A valine sits on an exposed strand of the target, a UrcA family protein from Microvirga, with its greasy side chain between a serine and a glutamine in the sequence. Around it lies a site built mostly from strands, and the binder facing that site is an antibody Fv.

Target sequence: MMFRAVAATCLLLAAGHAIAAPEKPKPASALVITNAREVPATDVAIGANGRTVRVTKPLASQAKTTLKLPKMPGCVVAIAANFADQSSVQMDEFDVCKDRTIRFTD

Starting Fv: VH: QVQLVQSGAEVKKPGASVKVSCKASGYYFEFYNINWMRQAPGQGLEWMGWINPLGGKAKYADKFQGRVTFTLDTSISTAYMELSRLRSDDTAVYYCARLQFHGKVKHYWGQGTLVTVSS VL: DVVMTQSPLSLPVTLGQPASISCRSSQSIDPRNPFNGLHWYLQKPGQSPQLLIYKVSNRASGVPDRFSGSGSGTDFTLKISRVEAEDVGVYYCMQKSRSTLTFGQGTKLEIK

Predicted complex (target, then binder):
């Protein structure tokens, strides 16, 4: 039977110290892109840090893929997708510090 | 800030062609369709179609199919509309627009280009 | 092909009075589908069109709350609760349907 001693630690706070702001969530290094639509996504692109990153193959109905992002100084990416029914989606402000998934829905 | 700046007014004879430019700034040009509309004097807005820089495809309204061509020069963030075999009833102000319908909804229109077709 | 029919085509209004503009679509619009929608534009004299209302009832940024949109199915309405001088212009409804756009004929609002 092993005995462990537990030391109580007393924390002393210096008067007048500044409370640190909460650390901002770090940008995702990759995004999961899910096509929950009934038609294929024929083109999918992410605009990140001045670069365009494309999904290399059409994304079939109900399929998903993972797209690696470039090094991100901030949280905002742009998203564009075309679909086989000639529809498209464009979003200029997707927050990759809050979310790791993009889901196309009807 | 997003801006669409169009080429200047044009005067053409019947049977000629016209090419209107639309230079975009302030966004990822290849991510958004450019729509083309026109408005004849004293008349309503008429959608002509769009071009999609991401896929390189265009959609034309049935009325203009076969007479209008949309092209791009992505190196200078510019879209073009060319209308051929001009008739006097093609006299109109021609607009380009970036019309986003998902996420943050904002629409941006060019200033318009007057094209006059007269004998 | 979708046909959008506006009424009235000419709308003289006394300052401070309400105005109402109707838009009828030849095909039903399902507002739950994010690829379809009914929108309203105002074209002030000498200007390009400006988005006023999107997806039936949502005001665009900077649009005063005296403007409201409503409707479903084939029938849609734009209302101005109290017309001001700056509201003069031509109002267009526009339907986006998957990959195409269709404008109504326009309603010219004037102060009488």
């Amino acid at each position: 039977m092993m005995f462990r001693a537990v030391a109580a630690t007393c924390l002393l706070l210096a008067a007048g110290h500044a409370i640190a702001a909460p650390e901002k969530p770090k940008p995702a290094s990759a995004l999961v892109i899910t096509n929950a639509r009934e038609v294929p996504a024929t083109d999918v692109a992410i605009g990140a840090n001045g670069r365009t990153v494309r999904v290399t193959k059409p994304l079939a109905s109900q399929a998903k893929t993972t797209l690696k992002l470039p090094k991100m100084p901030g949280c905002v990416v742009a998203i564009a997708a075309n679909f086989a029914d000639q529809s498209s989606v464009q979003m200029d402000e997707f927050d990759v510090c809050k979310d790791r998934t993009i889901r196309f829905t009807d | 800030q997003v801006q669409l700046v169009q080429s200047g007014a044009e005067v053409k004879k019947p049977g000629a062609s016209v090419k209107v430019s639309c230079k975009a700034s302030g966004y990822y040009f290849e991510f958004y369709n450019i729509n083309w509309m026109r408005q004849a004097p004293g008349q309503g807005l008429e959608w002509m179609g769009w071009i999609n820089p991401l896929g390189g495809k265009a959609k034309y309204a049935d009325k203009f199919q076969g007479r209008v061509t949309f092209t791009l020069d992505t190196s200078i963030s510019t879209a073009y509309m060319e209308l051929s075999r001009l008739r006097s009833d093609d006299t109109a102000v021609y607009y380009c627009a970036r019309l986003q319908f998902h996420g943050k909804v904002k629409h941006y229109w060019g200033q318009g280009t007057l094209v006059t077709v007269s004998s | 092909d979708v046909v959008m029919t506006q009424s009235p085509l000419s709308l003289p209004v006394t300052l401070g009075q309400p105005a109402s503009i109707s838009c009828r679509s030849s095909q039903s619009i399902d507002p739950r589908n994010p690829f379809n929608g009914l929108h309203w534009y105002l074209q002030k004299p000498g200007q390009s069109p400006q988005l006023l209302i999107y997806k039936v009832s949502n005001r665009a940024s900077g649009v005063p709350d005296r403007f409201s949109g409503s409707g479903s199915g084939t029938d849609f309405t734009l209302k101005i609760s109290r017309v001001e001088a700056e509201d003069v212009g031509v109002y267009y409804c526009m339907q986006k349907s998957r990959s195409t756009l269709t404008f109504g004929q326009g309603t010219k609002l004037e102060i009488k």

Every structure and outcome described here comes from computational prediction, and none has been measured. Numbering runs sequentially along each chain. Binder residues carry a VH or VL label, and the others belong to the target. Each candidate is compared with its parent, the best design up to that point.

## VL R32S

Does it matter if R32S shortens an arginine in CDR-L1? Predicted binding stays about the same. Neither side chain touches the target steadily, and although a few contacts elsewhere drop away, the charge seems dispensable. As with any tie, the parent is kept.

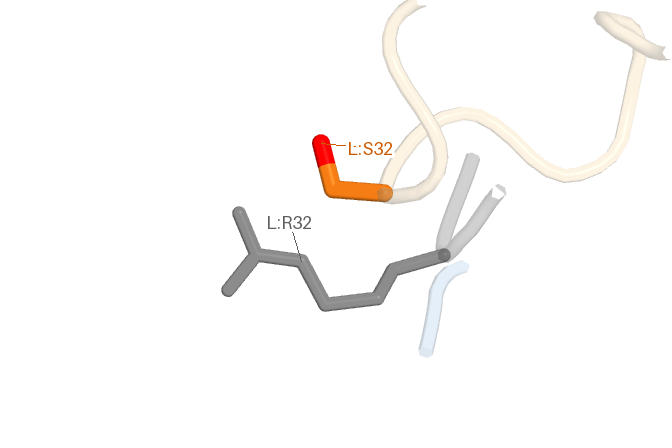
VL R32S with the old binder laid onto the new pose, the old side chain gray and the new one orange; target residues, blue in close-ups, are too distant to draw here. The close-ups each come from a single predicted structure, whose polar contacts are dashed; a bond that most other predictions lack is treated as absent in the text.

## VH L54K+K104I

What happens when L54K+K104I adds a lysine to CDR-H2 and takes one from CDR-H3? The candidate ties in silico. VH Lys54 rests against Asp43 and Arg54 as the leucine does, but loses Ala80 and a backbone hydrogen bond to Arg54, whose positive charge now lies near its own. VH Ile104 gives up a salt bridge to Glu93. These apparent costs do not show in the outcome.

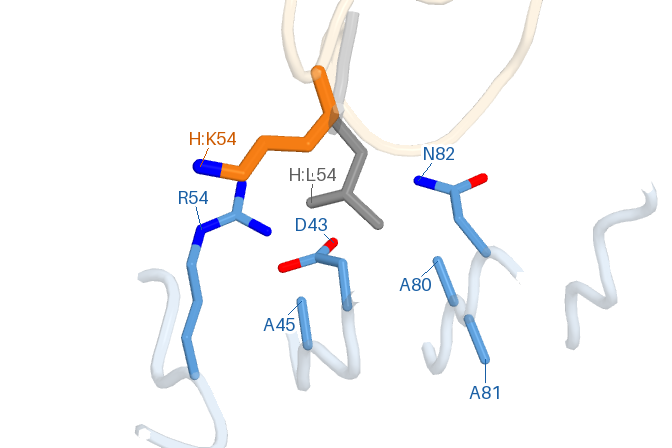
VH L54K near target Asp43, Arg54 and Ala80.

## VL F35Y

How does the hydroxyl added by F35Y affect CDR-L1? It is computed to be neutral. VL Tyr35 keeps the ring contacts with Arg37, Ser87 and Val89, and adds hydrogen bonds to Arg37 and the Thr105 backbone. Those bonds may only repay the cost of stripping water from the polar groups.

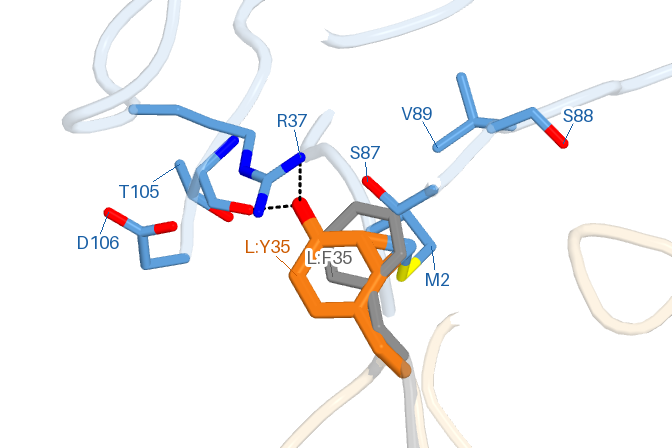
VL F35Y with target Arg37, Ser87, Val89 and Thr105.

## VL P31L

What does P31L do by replacing a CDR-L1 proline? Predicted binding is stronger, and this candidate becomes the parent. Neither residue makes steady contact with the target, so the contacts offer no clear explanation. Proline restricts the backbone, and removing it may let the loop settle differently.

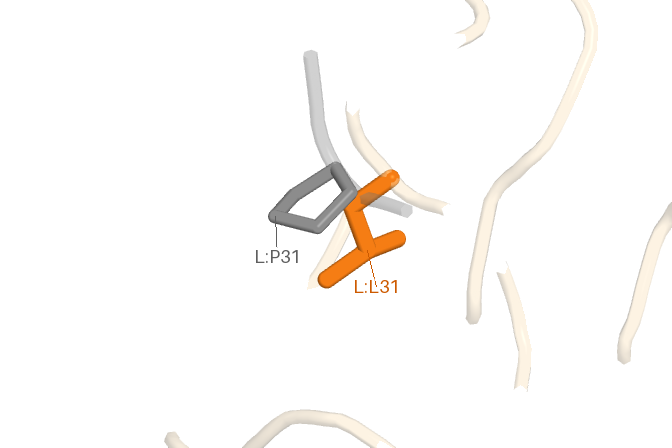
VL P31L with the old binder laid onto the new pose and no target residue near enough to draw.

## VL P34W

How does the same loop take the bulky ring of P34W? The modelled interface is no better or worse. VL Pro34 has no steady contact in this parent, whereas tryptophan reaches Ser87, Val89 and Asp106. Neighboring VL Phe35 loses Ser87, so the new ring may partly redistribute existing packing.

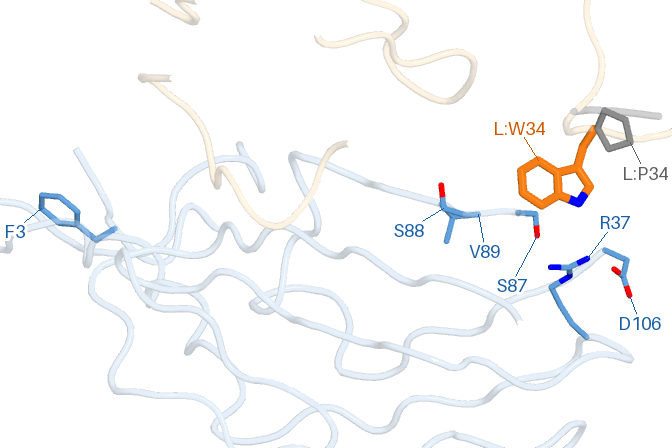
VL P34W beside target Ser87, Val89 and Asp106.

## VH E30T+Y32F

What if E30T+Y32F removes a charge and a ring hydroxyl from CDR-H1? The pair leaves predicted binding about level and is not kept. VH Thr30 loses the glutamate's hydrogen bond to Thr52 and salt bridge to Arg54. VH Phe32 stays on Gln90 and exchanges a hydrogen bond to Asp92 for packing against Met91 and Asp92. Gains and losses could be cancelling, though the pose also shifts.

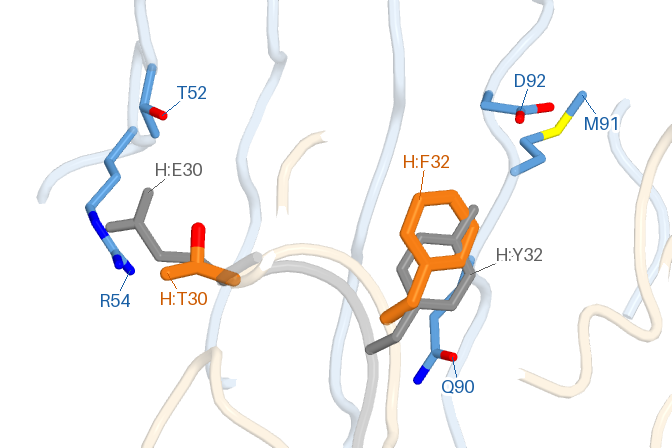
VH E30T+Y32F with target Thr52, Arg54, Gln90, Met91 and Asp92.

## VH F31L+G56N

How does F31L+G56N fare across CDR-H1 and CDR-H2? It outperforms the parent in silico, and both mutations are carried forward. VH Phe31 spreads over a broad patch that includes Ile46, Thr52 and Ile79, while leucine keeps only Ala45, Ala78 and Ala80. Nearby, VH Tyr28 gains packing on Ala48 and a hydrogen bond to the Asn49 backbone.

A smaller side chain may let the loop seat better over these alanines. VH residue 56 has no steady contact before or after, but replacing glycine can alter a loop's shape, so neither mutation can claim the credit alone.

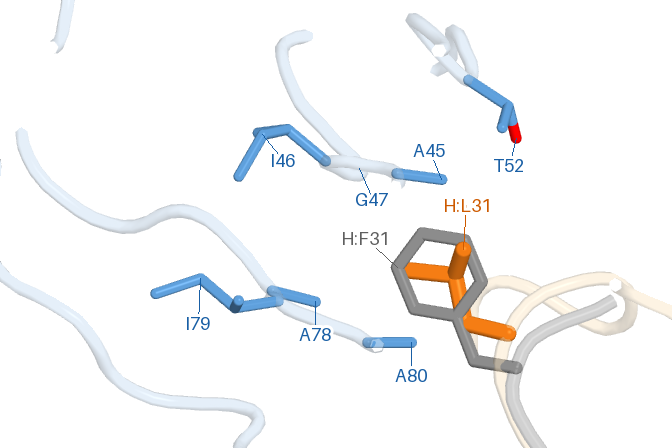
VH F31L over target Ala45, Ile46, Thr52, Ala78 and Ala80.

## VH H102N

Does H102N change how CDR-H3 performs? The computed effect is negligible. VH Asn102 keeps the histidine's contact with Val89 and adds hydrogen bonds to the backbone of Ser88 and Gln90. Other contacts come and go, with no net advantage.

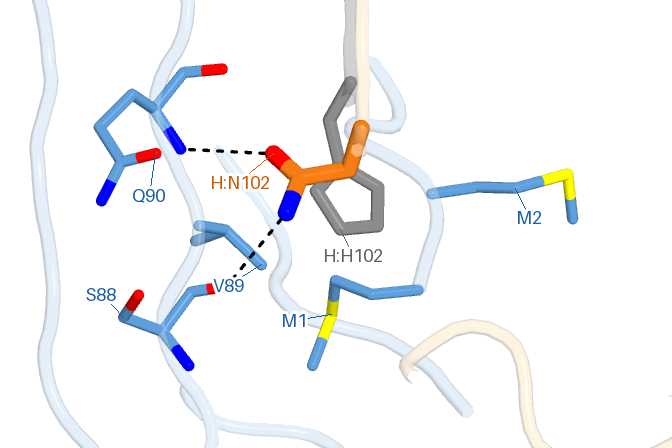
VH H102N against target Ser88, Val89 and Gln90.

## VH H102Q

What about the longer amide of H102Q? This candidate matches the parent in silico. Glutamine lies against Val89 just as histidine does, which suggests that the contact does not need a ring.

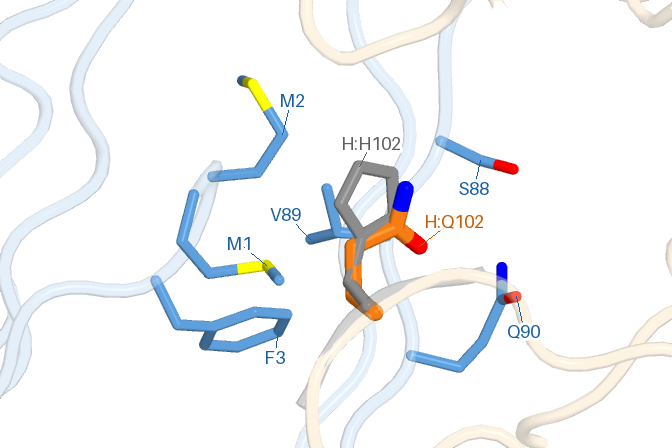
VH H102Q near target Ser88, Val89 and Gln90.

## VH Y32F

What does Y32F do by itself? The modelled interface improves, giving a new parent. Here VH Tyr32 rests only against Gln90, whereas phenylalanine also reaches Ala78, Met91 and Asp92. Without a hydroxyl to accommodate, the ring probably fits more snugly.

The earlier tie with E30T+Y32F may mean that E30T masked a benefit. However, the parent has since acquired F31L+G56N, which could also account for the difference.

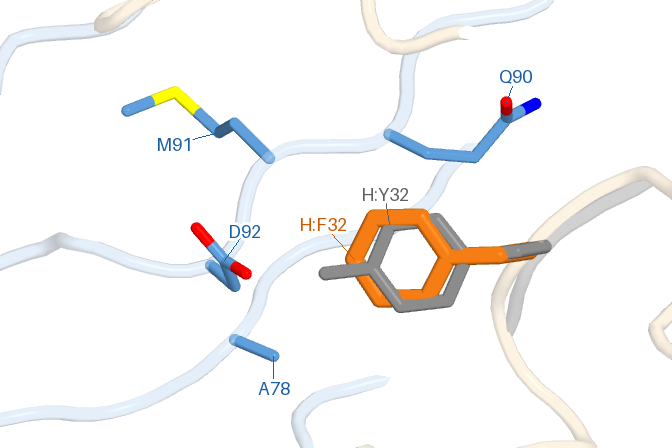
VH Y32F among target Ala78, Gln90, Met91 and Asp92.

## VL P34T

How does a small polar residue, introduced by P34T, suit CDR-L1? It is expected to neither help nor hurt. In this parent VL Pro34 touches Asp106, and threonine does likewise. With tryptophan also tolerated earlier, the position looks permissive.

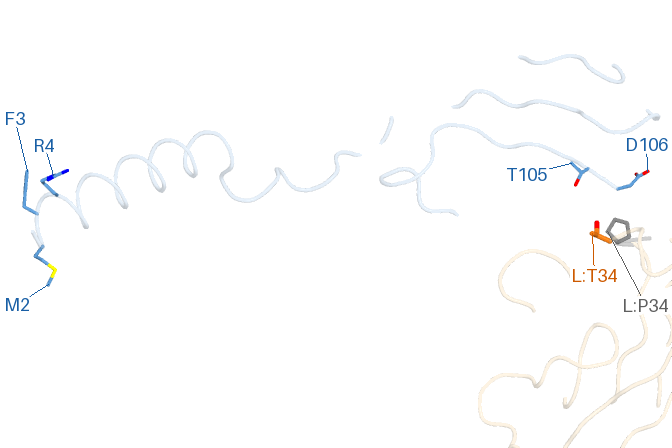
VL P34T next to target Thr105 and Asp106.

## VH H102Q with Phe32

Does H102Q behave differently now that VH Phe32 is present? Predicted binding is again essentially unchanged. The glutamine retains Val89 and this time hydrogen bonds to the Gln90 backbone. As with asparagine, extra bonding to this strand brings no evident reward.

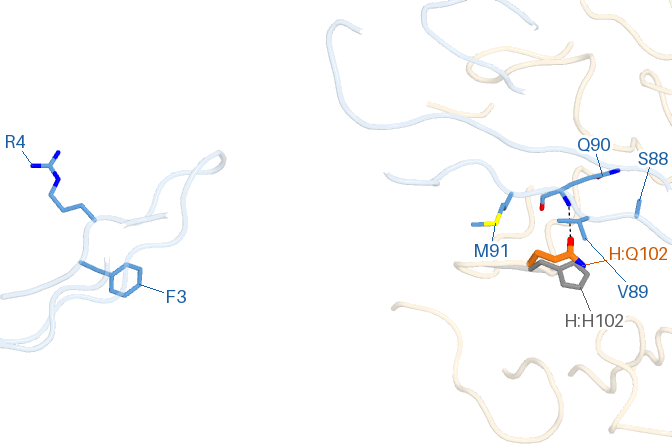
VH H102Q along target Val89, Gln90 and Met91.

## VL F35Q

What follows when F35Q swaps a CDR-L1 ring for an amide? The candidate performs about as well as its parent in silico. VL Phe35 contacts Arg37, Phe83, Ser87, Ser88 and Val89, while glutamine packs only against Ser87 and hydrogen bonds to the Ser88 backbone. New bonds from VH Asn33 to Gln90 may compensate. A residue with many neighbors can still be replaceable.

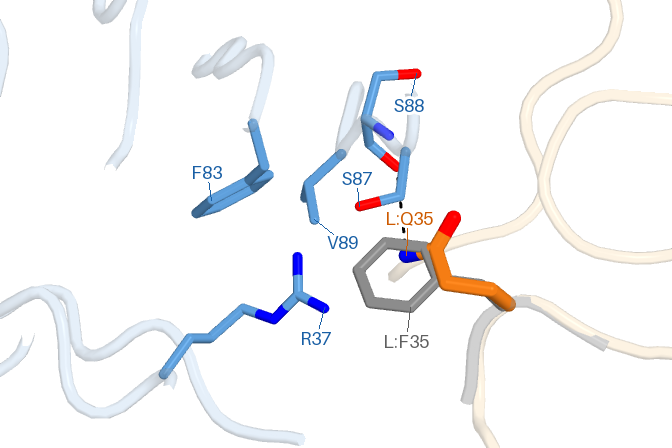
VL F35Q with target Arg37, Phe83, Ser87, Ser88 and Val89.

## VH F32S+N33L

How does CDR-H1 respond to F32S+N33L? Predicted binding is weaker, so the parent stays. VH Ser32 only grazes Gln90, giving up the ring's packing against Ala78, Gln90, Met91 and Asp92. VH Leu33 loses the asparagine's contact with Gln90 and hardly reaches Ser88. The salt bridges from VH Lys106 to Asp92 and Glu93 also disappear.

Loss of the ring is a plausible cause, since serine is too short to fill its place, but the two mutations are not tested separately.

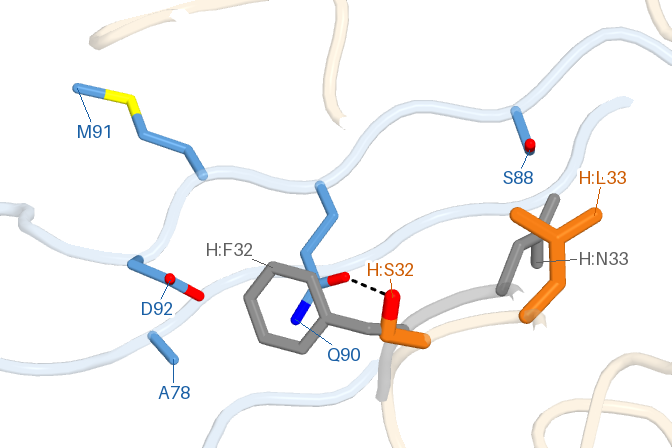
VH F32S+N33L facing target Ala78, Ser88, Gln90, Met91 and Asp92.

## VH N52S

Does the shorter side chain of N52S matter in CDR-H2? The modelled interface holds steady. Serine preserves the asparagine's hydrogen bond to Asn82, so either small polar residue appears able to do the job.

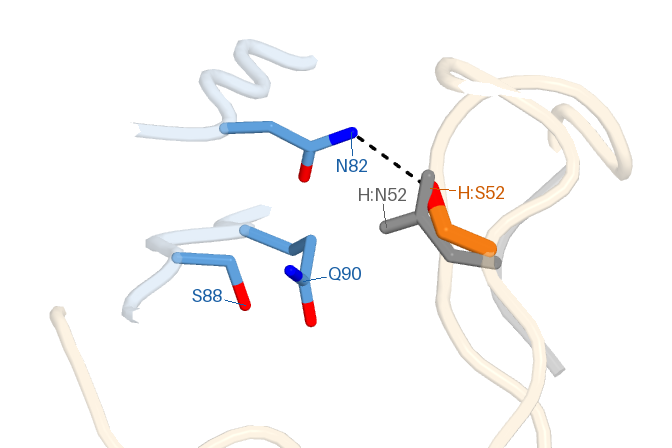
VH N52S near target Asn82, Ser88 and Gln90.

## VH P53Y

What comes of placing an aromatic ring in CDR-H2 with P53Y? Predicted binding scarcely moves. VH Pro53 just brushes Arg54, and tyrosine finds no steady partner, so its added bulk seems to go unused.

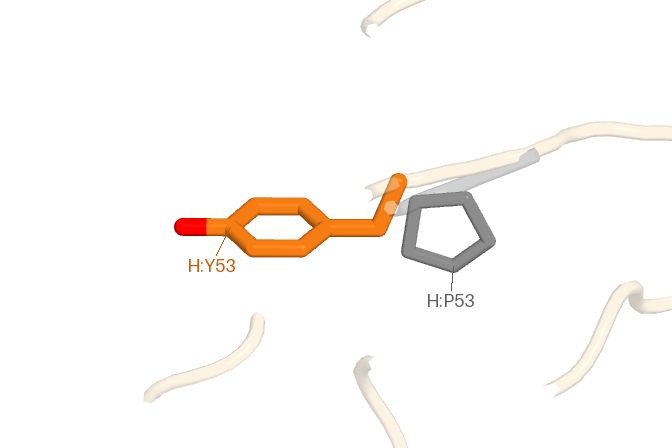
VH P53Y, with no target residue close enough to draw.

## VH G103Y+K104R

What is the effect of enlarging adjacent CDR-H3 residues with G103Y+K104R? The pair is computed to be roughly neutral. VH Tyr103 packs against Met91 and Phe94, where glycine only skims Met91. VH Arg104 turns a glancing contact with Glu93 into a salt bridge. Meanwhile VH Lys106 loses its bridge to Asp92, which may offset these additions.

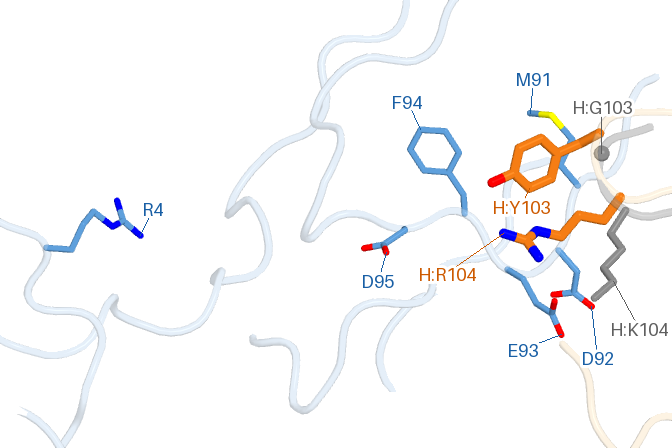
VH G103Y+K104R beside target Met91, Asp92, Glu93 and Phe94.

## VH Y28H

How does the smaller ring of Y28H compare in CDR-H1? The two designs come out about even in silico. Histidine keeps the packing on Gly47 and Gly50 and the hydrogen bonds to the backbone of Ala48 and Gly50. It loses packing on Ala48 and Ala78 and the bond to Asn49, so the retained contacts may be enough.

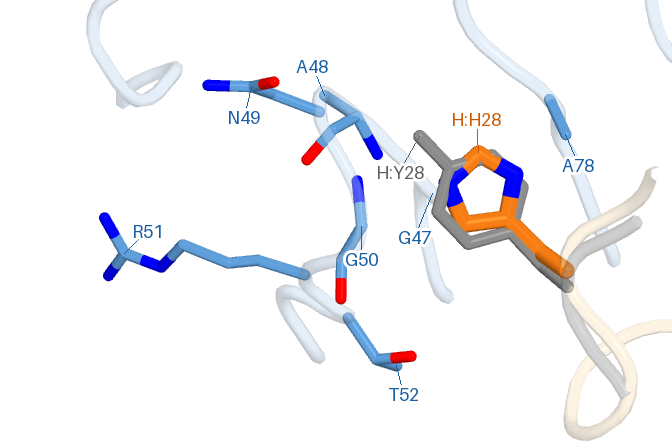
VH Y28H against target Gly47, Ala48, Asn49, Gly50 and Ala78.

## The best design and what the target wants

The best design combines VL P31L with VH F31L+Y32F+G56N. It far outperforms the starting Fv in silico, and its interface is predicted with confidence.

Final Fv: VH: QVQLVQSGAEVKKPGASVKVSCKASGYYFELFNINWMRQAPGQGLEWMGWINPLGNKAKYADKFQGRVTFTLDTSISTAYMELSRLRSDDTAVYYCARLQFHGKVKHYWGQGTLVTVSS VL: DVVMTQSPLSLPVTLGQPASISCRSSQSIDLRNPFNGLHWYLQKPGQSPQLLIYKVSNRASGVPDRFSGSGSGTDFTLKISRVEAEDVGVYYCMQKSRSTLTFGQGTKLEIK

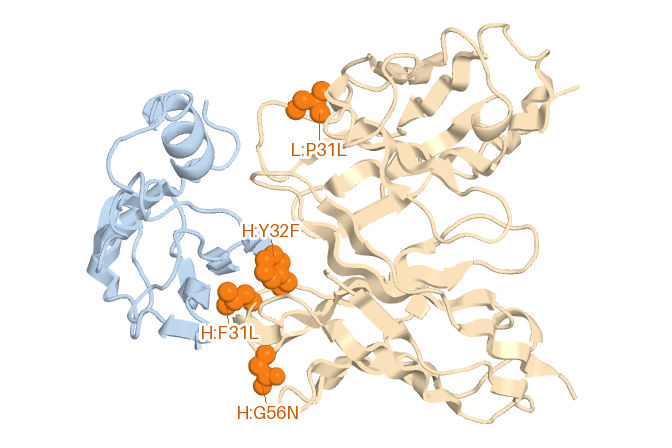
The whole final complex, with the target pale blue, the binder pale orange and the side chains that differ from the start as orange spheres.

The predictions favor well-fitted hydrophobic packing from CDR-H1 onto the target's strands. The clearest case is phenylalanine at VH 32, against Ala78 and the stretch from Gln90 to Asp92. Leucine at VH 31, over the alanine patch, is favored together with asparagine at VH 56. Leucine is also preferred to proline at VL 31, despite making no steady contact.

Around this core, the models accept tyrosine or histidine at VH 28 against the backbone near Gly50, and a small hydrogen-bonding residue at VH 52 for Asn82. Histidine or an amide at VH 102 covers Val89, while VL 35 takes an aromatic ring or glutamine beside Ser87. VH Arg98 and VH Lys106 supply positive charge to the acidic patch of Asp92 and Glu93, though neither is varied here.

The change to avoid, by these predictions, is shrinking VH Phe32 to serine while making VH Asn33 a leucine. Extra hydrogen bonds or bulk around the core are generally tolerated, but are not expected to strengthen binding.